# Side-chain preferences of a minibinder against a *Bacteroides fragilis* nuclease

The target is the putative pre-16S rRNA nuclease of *Bacteroides fragilis*. Its binding site combines a partly hydrophobic loop with neighbouring strands and helices.

Target sequence: MSRIVAIDYGRKRTGIAVSDTMQIIANGLTTVPTHELLDFITNYVKQESVERIIIGLPKQMNNEVSENMKNIEPFVRSLKKRLPDMPVEYVDERFTSVLAHRTMLEAGLKKKDRQNKALVDEISATIILQSYLETKRL

Starting 94-residue minibinder: SPKLRIVKRVARKMYTALREYRANYPQSDQDKEVIAKIIELLRKAGKARTEEELKKLLEDVIETIEGARGLTPGFGVMLVILRNLAKQLVKILN

Predicted complex (target, then binder):
Amino acid sequence: MSRIVAIDYGRKRTGIAVSDTMQIIANGLTTVPTHELLDFITNYVKQESVERIIIGLPKQMNNEVSENMKNIEPFVRSLKKRLPDMPVEYVDERFTSVLAHRTMLEAGLKKKDRQNKALVDEISATIILQSYLETKRL
Amino acid sequence: SPKLRIVKRVARKMYTALREYRANYPQSDQDKEVIAKIIELLRKAGKARTEEELKKLLEDVIETIEGARGLTPGFGVMLVILRNLAKQLVKILN
């Protein structure tokens, strides 16, 4: 059994979540500066058994979505060069921000926690991953 | 019972996943208390002999999560996810 890694790519900060080795629950791993992301992921995969990396698609349906894809595509190309045997998959995240917000409220996160950008990025990646795990469960 | 076997298998995976979390992530004292209770309940759930026993153990997991206070935010989020999975399993046994 292997982990799945989820990336919520941002221009400056990127949230990262990982599953357990049984692929049952997602958990927030960390938030990193985006310029450190490639080295971080490469290092993580050397130390942990990872079967797949998923990347959330941009949430917005406007010029910002197009601009965001321009940033994500070079990253994915570099990632595939470093990890040529690692499957990389895009996943739809249109509803993950609503679910992330609801999950934070249900977990009892206070206003200061919900305003912590690194924590929110981590949780967003967690919800992206959990949604993916639930669609794969058959 | 097919329902018993299926739900027990998922409970065993949940048990393994929480033990991995405990081994790999920092926890507050309060987190440690809560995760220990849930791990023990899931260990018993993986060995349940009847659907009623299994259902009661999963309901206890749900109650433990819903009663927990003062958890670190990341752990709290993971427990909400786990609670939702436990609720799905209870529905299967109904």
């Amino acid at each position: 059994m292997s982990r799945i890694v989820a990336i919520d790519y941002g221009r400056k900060r990127t949230g990262i979540a990982v599953s357990d080795t049984m692929q049952i629950i997602a958990n927030g791993l960390t938030t990193v500066p985006t310029h450190e992301l490639l080295d971080f992921i490469t290092n993580y995969v050397k130390q942990e058994s990872v079967e797949r990396i998923i990347i959330g698609l941009p949430k917005q349906m406007n010029n910002e979505v197009s601009e965001n894809m321009k940033n994500i595509e070079p990253f994915v190309r570099s990632l595939k060069k470093r990890l040529p045997d690692m499957p990389v998959e895009y996943v739809d995240e249109r509803f993950t921000s609503v679910l992330a917000h609801r999950t934070m409220l249900e977990a009892g996160l206070k206003k200061k926690d919900r305003q912590n950008k690194a924590l929110v990025d981590e949780i967003s990646a967690t919800i992206i991953l959990q949604s993916y795990l639930e669609t794969k469960r058959l | 019972s097919p329902k018993l076997r299926i739900v027990k298998r998922v409970a065993r995976k949940m048990y393994t996943a929480l033990r991995e979390y405990r081994a790999n992530y920092p926890q507050s004292d309060q987190d440690k208390e809560v995760i220990a209770k849930i791990i023990e309940l899931l260990r018993k759930a993986g060995k349940a002999r009847t659907e009623e026993e299994l259902k009661k153990l999963l309901e206890d997991v749900i109650e433990t999560i819903e009663g927990a206070r003062g958890l670190t935010p990341g752990f709290g989020v993971m427990l909400v996810i786990l609670r939702n999975l436990a609720k799905q399993l209870v529905k299967i046994l109904n």

Binder helix 1 lies along the target loop that runs from Asp20 to Ile25, while helix 4 reaches from that loop to the target's helices. Each trial makes one substitution in the incumbent, the best binder so far. All structures and binding effects are computed estimates that only experiment could confirm.

## Helix 1 beside target Arg3

The first trial, Glu20Leu, replaces a glutamate that forms a salt bridge with target Arg3 and hydrogen bonds to the side chain and backbone of target Thr21. Following this substitution, the target is predicted to be bound far worse than by the starting design, which remains the incumbent. The variant cannot be placed reliably on the target, plausibly because leucine can make none of those polar bonds.

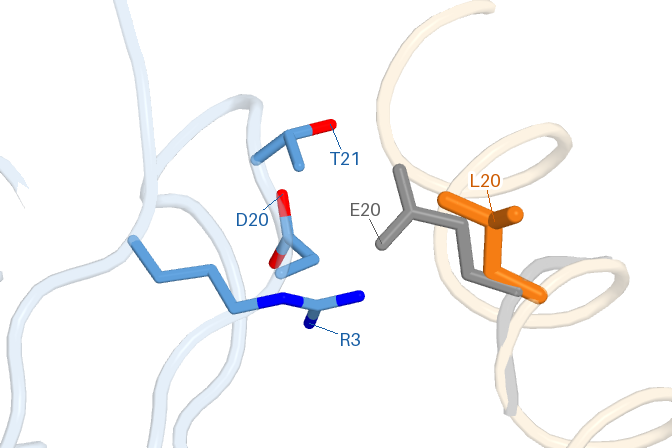
Glu20Leu beside target Arg3, Asp20 and Thr21, with the old side chain gray, the new one orange and target residues blue. These views use one predicted model apiece and draw its polar contacts as dashes; the text goes by what most predictions agree on, which may be fewer bonds.

## Helix 4 against the target's helices and strands

Pro73Asp alters a residue that rests against target Leu109 and Leu119. Bearing it, the binder is expected to bind less strongly. Aspartate still touches both leucines but lies near target Asp113, so repulsion between like charges may contribute.

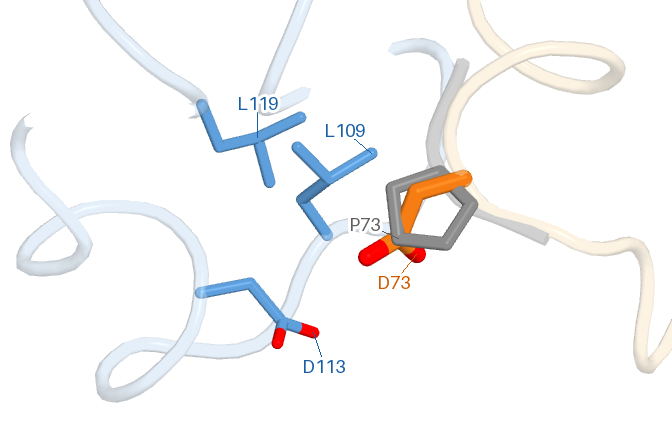
Pro73Asp with target Leu109, Asp113 and Leu119.

Pro73Met offers the same two leucines a flexible hydrophobic side chain. Carrying it, the design is predicted to be a far weaker binder than the incumbent. No dependable bound arrangement emerges, which suggests that hydrophobicity alone cannot replace proline.

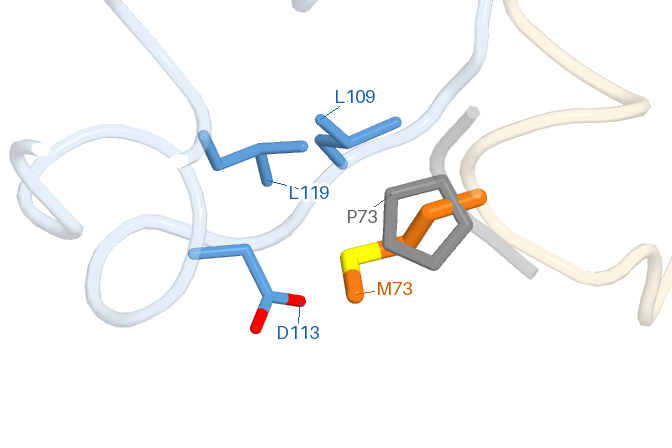
Pro73Met with target Leu109, Asp113 and Leu119.

Pro73Gly removes the side chain facing those leucines altogether. When it is applied, modelled binding weakens greatly, and the binder's placement is again uncertain. Proline stays, and its compact ring and restricted backbone may supply what all three replacements lack.

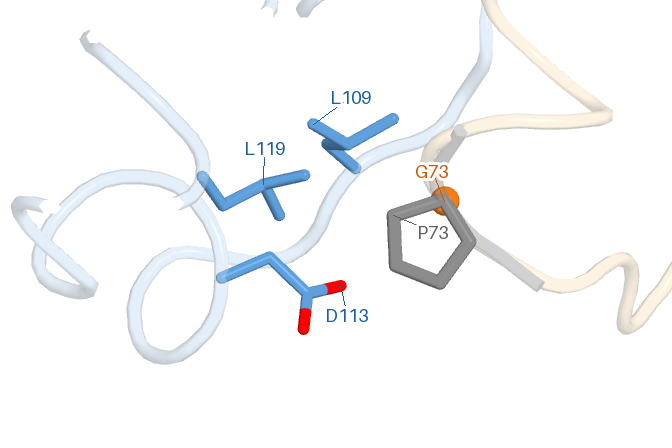
Pro73Gly with target Leu109, Asp113 and Leu119.

Gly74Arg adds a long, charged side chain where glycine only grazes target Asn27. Following this change, the target is predicted to be bound far better, and the variant becomes the incumbent. Arg74 hydrogen bonds to the backbone of target Gly28 and Leu29 and forms a salt bridge with target Glu122, probably anchoring the binder to a strand and a helix at once. Binder Met78 also gains contact with target Asn27, and binder Leu85 with target Ile24.

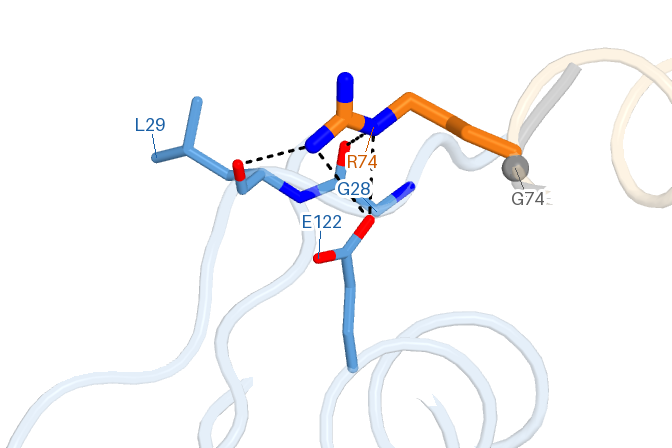
Gly74Arg with target Gly28, Leu29 and Glu122.

Arg83Gln neutralises the binder's salt-bridge partner for target Glu106. Bearing it, the binder has about the same computed binding strength, and Arg83 is retained. Glutamine makes no lasting target contact, so the bridge appears to add little, as is common for ion pairs exposed to water.

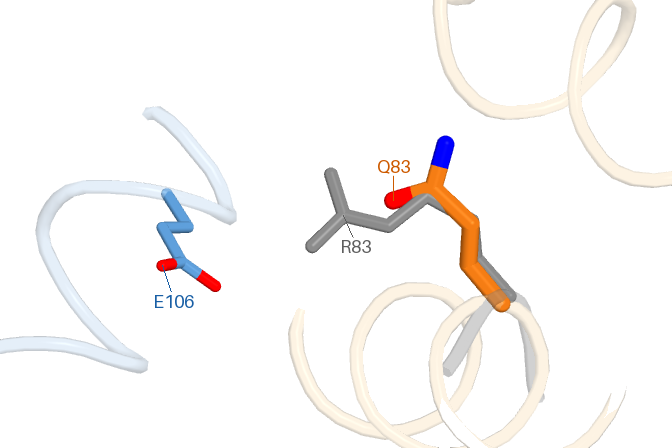
Arg83Gln with target Glu106.

Leu85Phe enlarges a residue that touches target Ile24. Carrying it, the design is expected to be a weaker binder than the incumbent. The ring keeps that contact and reaches target Arg137, but binder Ala17 and Leu82 lose target Ile25, and binder Met78 loses target Asn27. The rigid bulk may shift the binder on the loop.

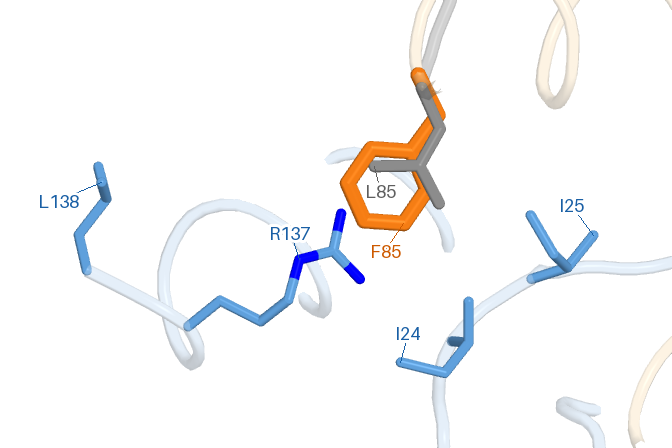
Leu85Phe with target Ile24, Ile25, Arg137 and Leu138.

## Polar contacts and their neighbours on both helices

Glu20Tyr puts an aromatic ring in place of the glutamate bonded to target Arg3 and Thr21. When it is applied, predicted binding weakens sharply. Tyrosine lies against Arg3 and hydrogen bonds to it, but the salt bridge and the Thr21 bonds disappear. Together with the leucine result, this points to a need for the carboxylate.

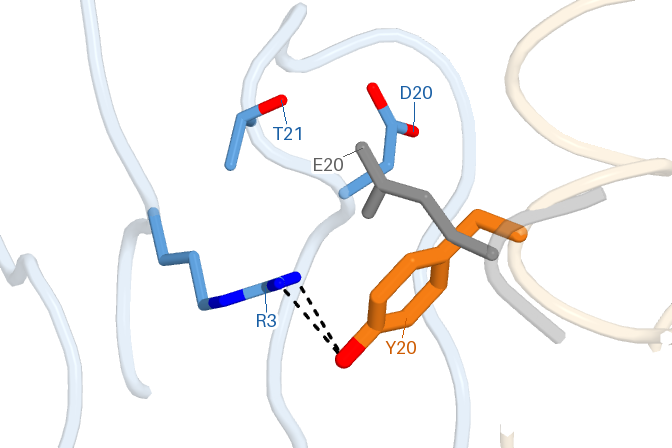
Glu20Tyr with target Arg3, Asp20 and Thr21.

Arg74Tyr replaces the arginine linking target Gly28, Leu29 and Glu122. Following this substitution, the target is expected to be bound far worse. Tyrosine keeps a backbone hydrogen bond to Gly28 and touches target Leu119, which apparently cannot offset losing the Leu29 bond and the salt bridge.

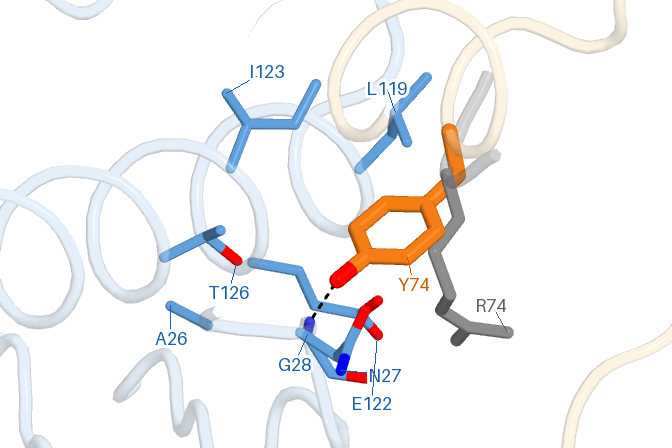
Arg74Tyr among target residues including Gly28, Leu119 and Glu122.

Ala17Leu enlarges a small residue tucked against target Asp20 and Ile25. Bearing it, the binder is modelled as binding far less strongly. Leucine keeps both contacts, but binder Glu20 loses its hydrogen bonds to target Thr21. The added volume probably displaces that neighbour, at a cost that a new bond from binder Tyr25 to target Asn27 does not repay.

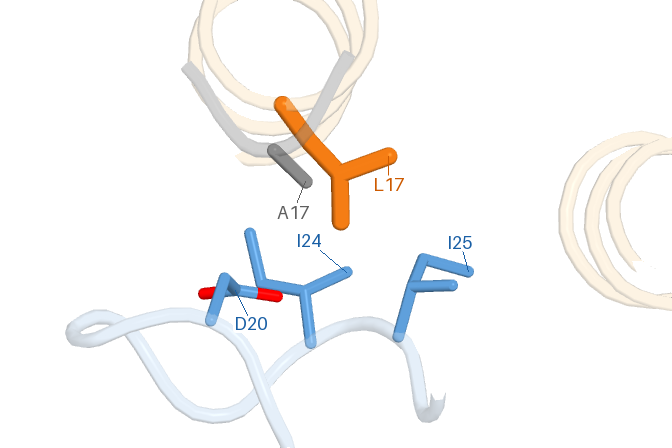
Ala17Leu with target Asp20, Ile24 and Ile25.

Arg74Ala cuts the side chain bonded to target Gly28, Leu29 and Glu122 back to a methyl group. Carrying it, the design is predicted to be a far weaker binder. Alanine merely brushes Glu122, and although contacts appear elsewhere, the result supports the inference that this position needs arginine's reach, charge and hydrogen-bond donors.

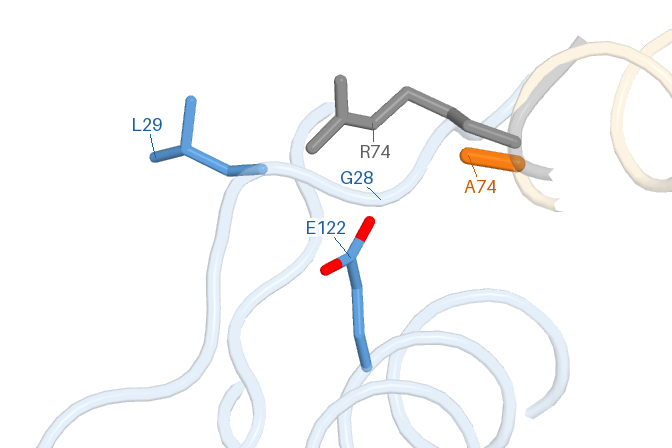
Arg74Ala with target Gly28, Leu29 and Glu122.

## In and around the target loop

Lys13Trp changes a lysine lying across target Met22 and Ile24. When it is applied, computed binding weakens greatly. Tryptophan touches both residues, but binder Thr16 loses Met22 and binder Leu85 loses Ile24. A broad ring may fit this surface less well than lysine's slender chain.

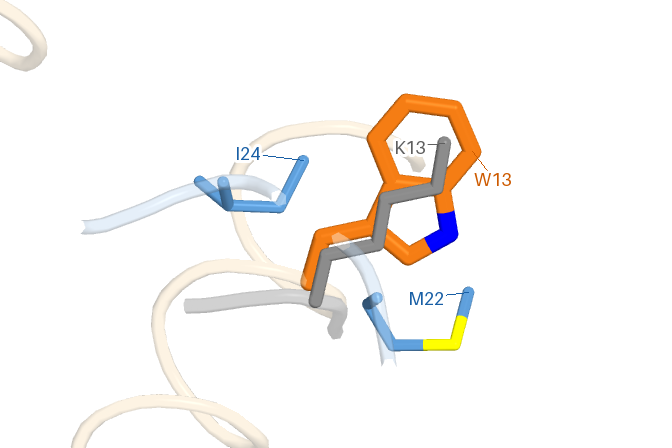
Lys13Trp with target Met22 and Ile24.

Ile81Val removes one carbon from a side chain that meets target Ile25 and Gln130. Following this change, the target is predicted to be bound far worse. Valine retains both partners, while binder Leu85 loses target Ile24. Looser packing is possible, but the contacts do not explain so large an effect.

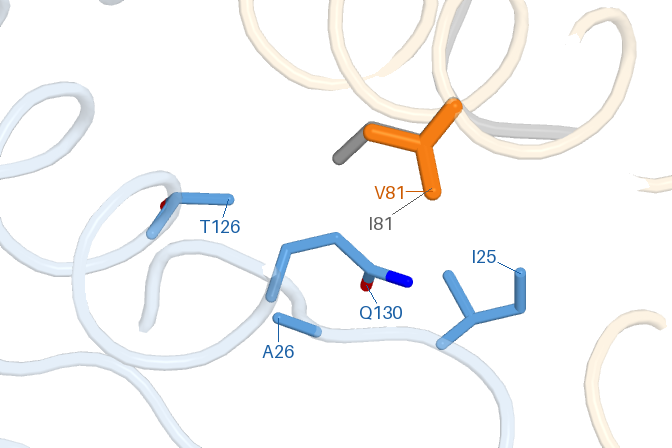
Ile81Val with target Ile25, Ala26, Thr126 and Gln130.

Leu18Gln makes a helix 1 residue polar at a position with no persistent target contact. Bearing it, the binder is expected to bind more strongly, and this variant, which retains Arg74, becomes the incumbent. Glutamine makes no steady contact either, and binder Met78 loses target Asn27, so the contacts leave the gain unexplained.

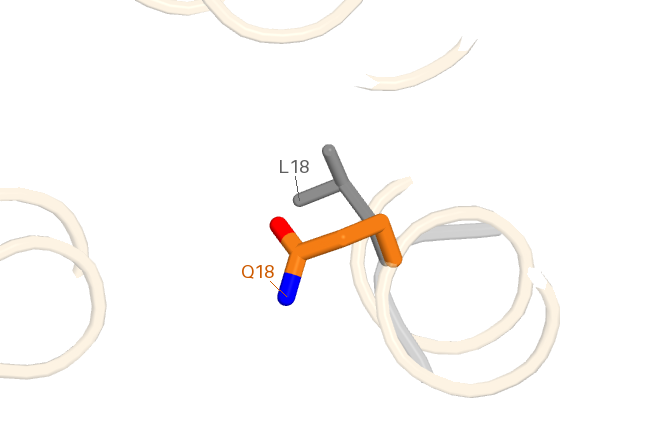
Leu18Gln, with no target residue near enough to be drawn.

Ala17Lys places a long, charged chain where alanine meets target Asp20 and Ile25. Carrying it, the design is predicted to be a far weaker binder than the incumbent. Lysine adds hydrogen bonds to target Asn27 and the Ile25 backbone, but binder Glu20 loses its packing and backbone bond with target Thr21. As with leucine, extra size seems to disturb Glu20.

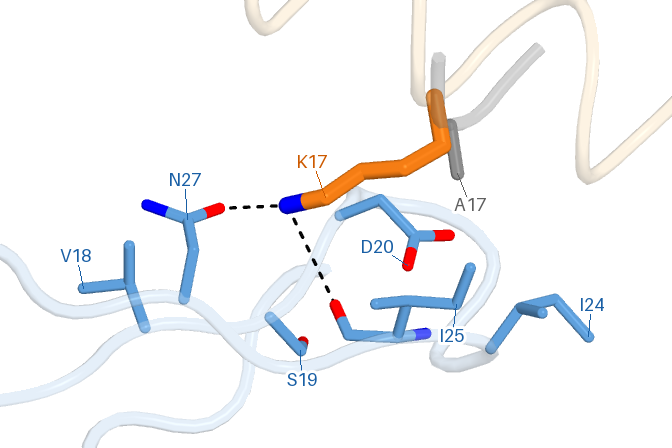
Ala17Lys among target residues including Asp20, Ile25 and Asn27.

Leu85Arg introduces a charge where leucine touches target Ile24. When it is applied, modelled binding persists roughly unchanged, and leucine is kept. Arginine rests against target Leu138 instead, suggesting that this Ile24 contact is dispensable and that a flexible chain is accommodated more easily than phenylalanine.

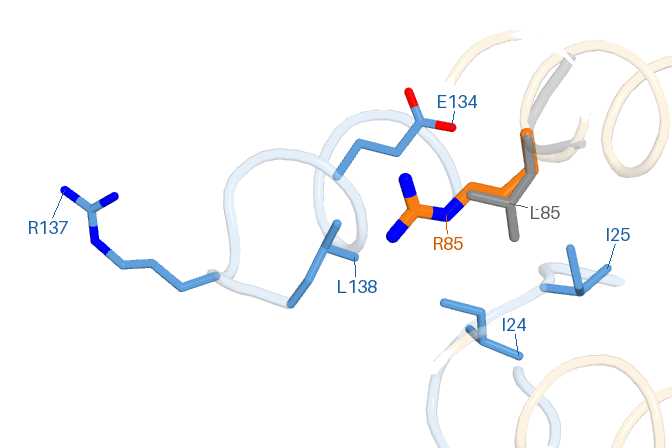
Leu85Arg with target Ile24, Ile25, Glu134, Arg137 and Leu138.

Thr16Arg lengthens a residue in contact with target Met22. Following it, the target is expected to be bound about as well as by the incumbent, which stands. Arginine preserves the Met22 contact, perhaps all this position needs, although binder Ala17 loses target Ile25.

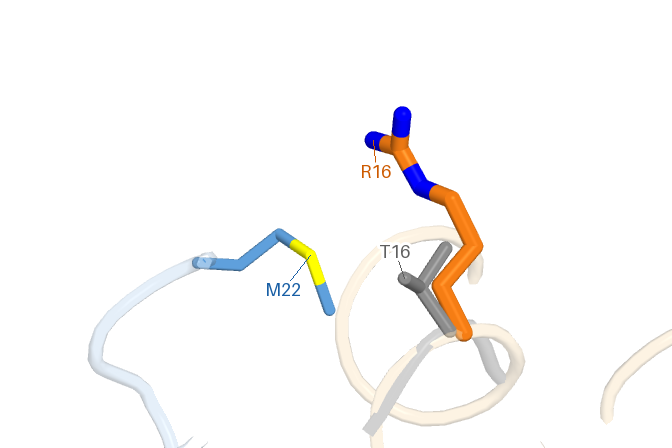
Thr16Arg with target Met22.

Lys13Thr shortens the chain spanning target Met22 and Ile24. Bearing it, the binder is predicted to bind less strongly. Threonine still touches both, but binder Leu82 loses target Ile25. Taken with tryptophan, this suggests a preference for a long, unbranched side chain.

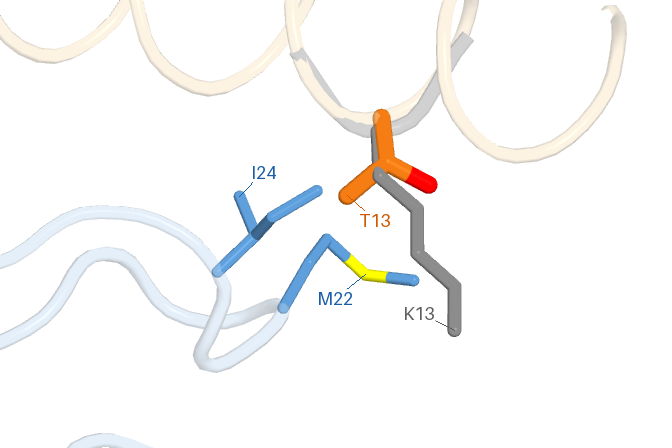
Lys13Thr with target Met22 and Ile24.

Tyr21Ser removes a ring that lies against target Asn27. Carrying it, the design is expected to be a far weaker binder. Serine scarcely reaches Asn27, and binder Ala17 and Leu85 lose target Ile25 and Ile24 respectively, so the ring probably helps to seat the binder.

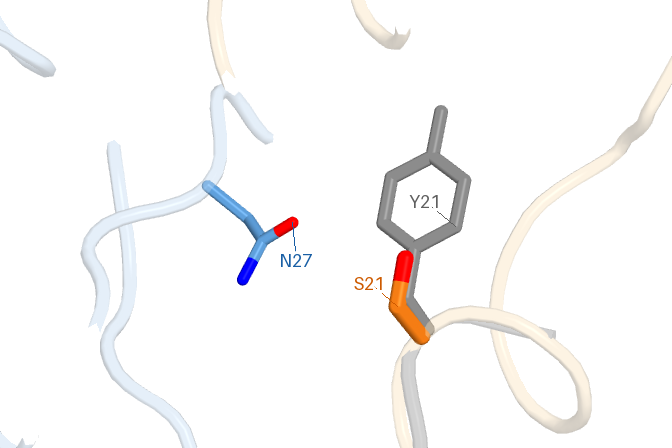
Tyr21Ser with target Asn27.

## The interface as a whole

The best design of the series is Gly74Arg + Leu18Gln. It is predicted to bind far better than the start, and its interface is modelled with confidence.

Final sequence: SPKLRIVKRVARKMYTAQREYRANYPQSDQDKEVIAKIIELLRKAGKARTEEELKKLLEDVIETIEGARGLTPRFGVMLVILRNLAKQLVKILN

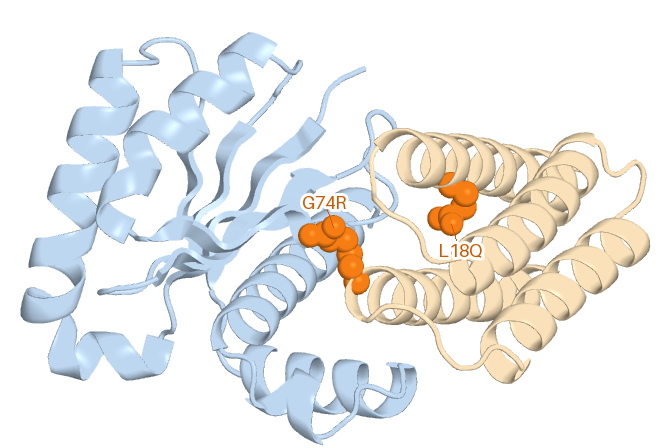
The final complex, with the target pale blue, the binder pale orange and the Gly74Arg + Leu18Gln side chains as orange spheres.

The predictions favour two polar anchors on the binder: Arg74, reaching target Glu122 and the backbone of Gly28 and Leu29, and Glu20, engaging target Arg3 and Thr21. Around them they favour closely fitted packing, with binder Pro73 on target Leu109 and Leu119, binder Ile81 on target Ile25 and Gln130, binder Tyr21 on target Asn27, and binder Lys13 across target Met22 and Ile24.

Elsewhere on the binder, they favour a small residue at 17 and, for unclear reasons, glutamine over leucine at 18, while arginine is tolerated at 16 and 85 and glutamine at 83. They disfavour replacing either anchor or Pro73, shortening residues 13, 21 or 81, and placing bulky rings at 13 or 85. Against this target, additional contacts appear not to compensate for disturbing an anchor.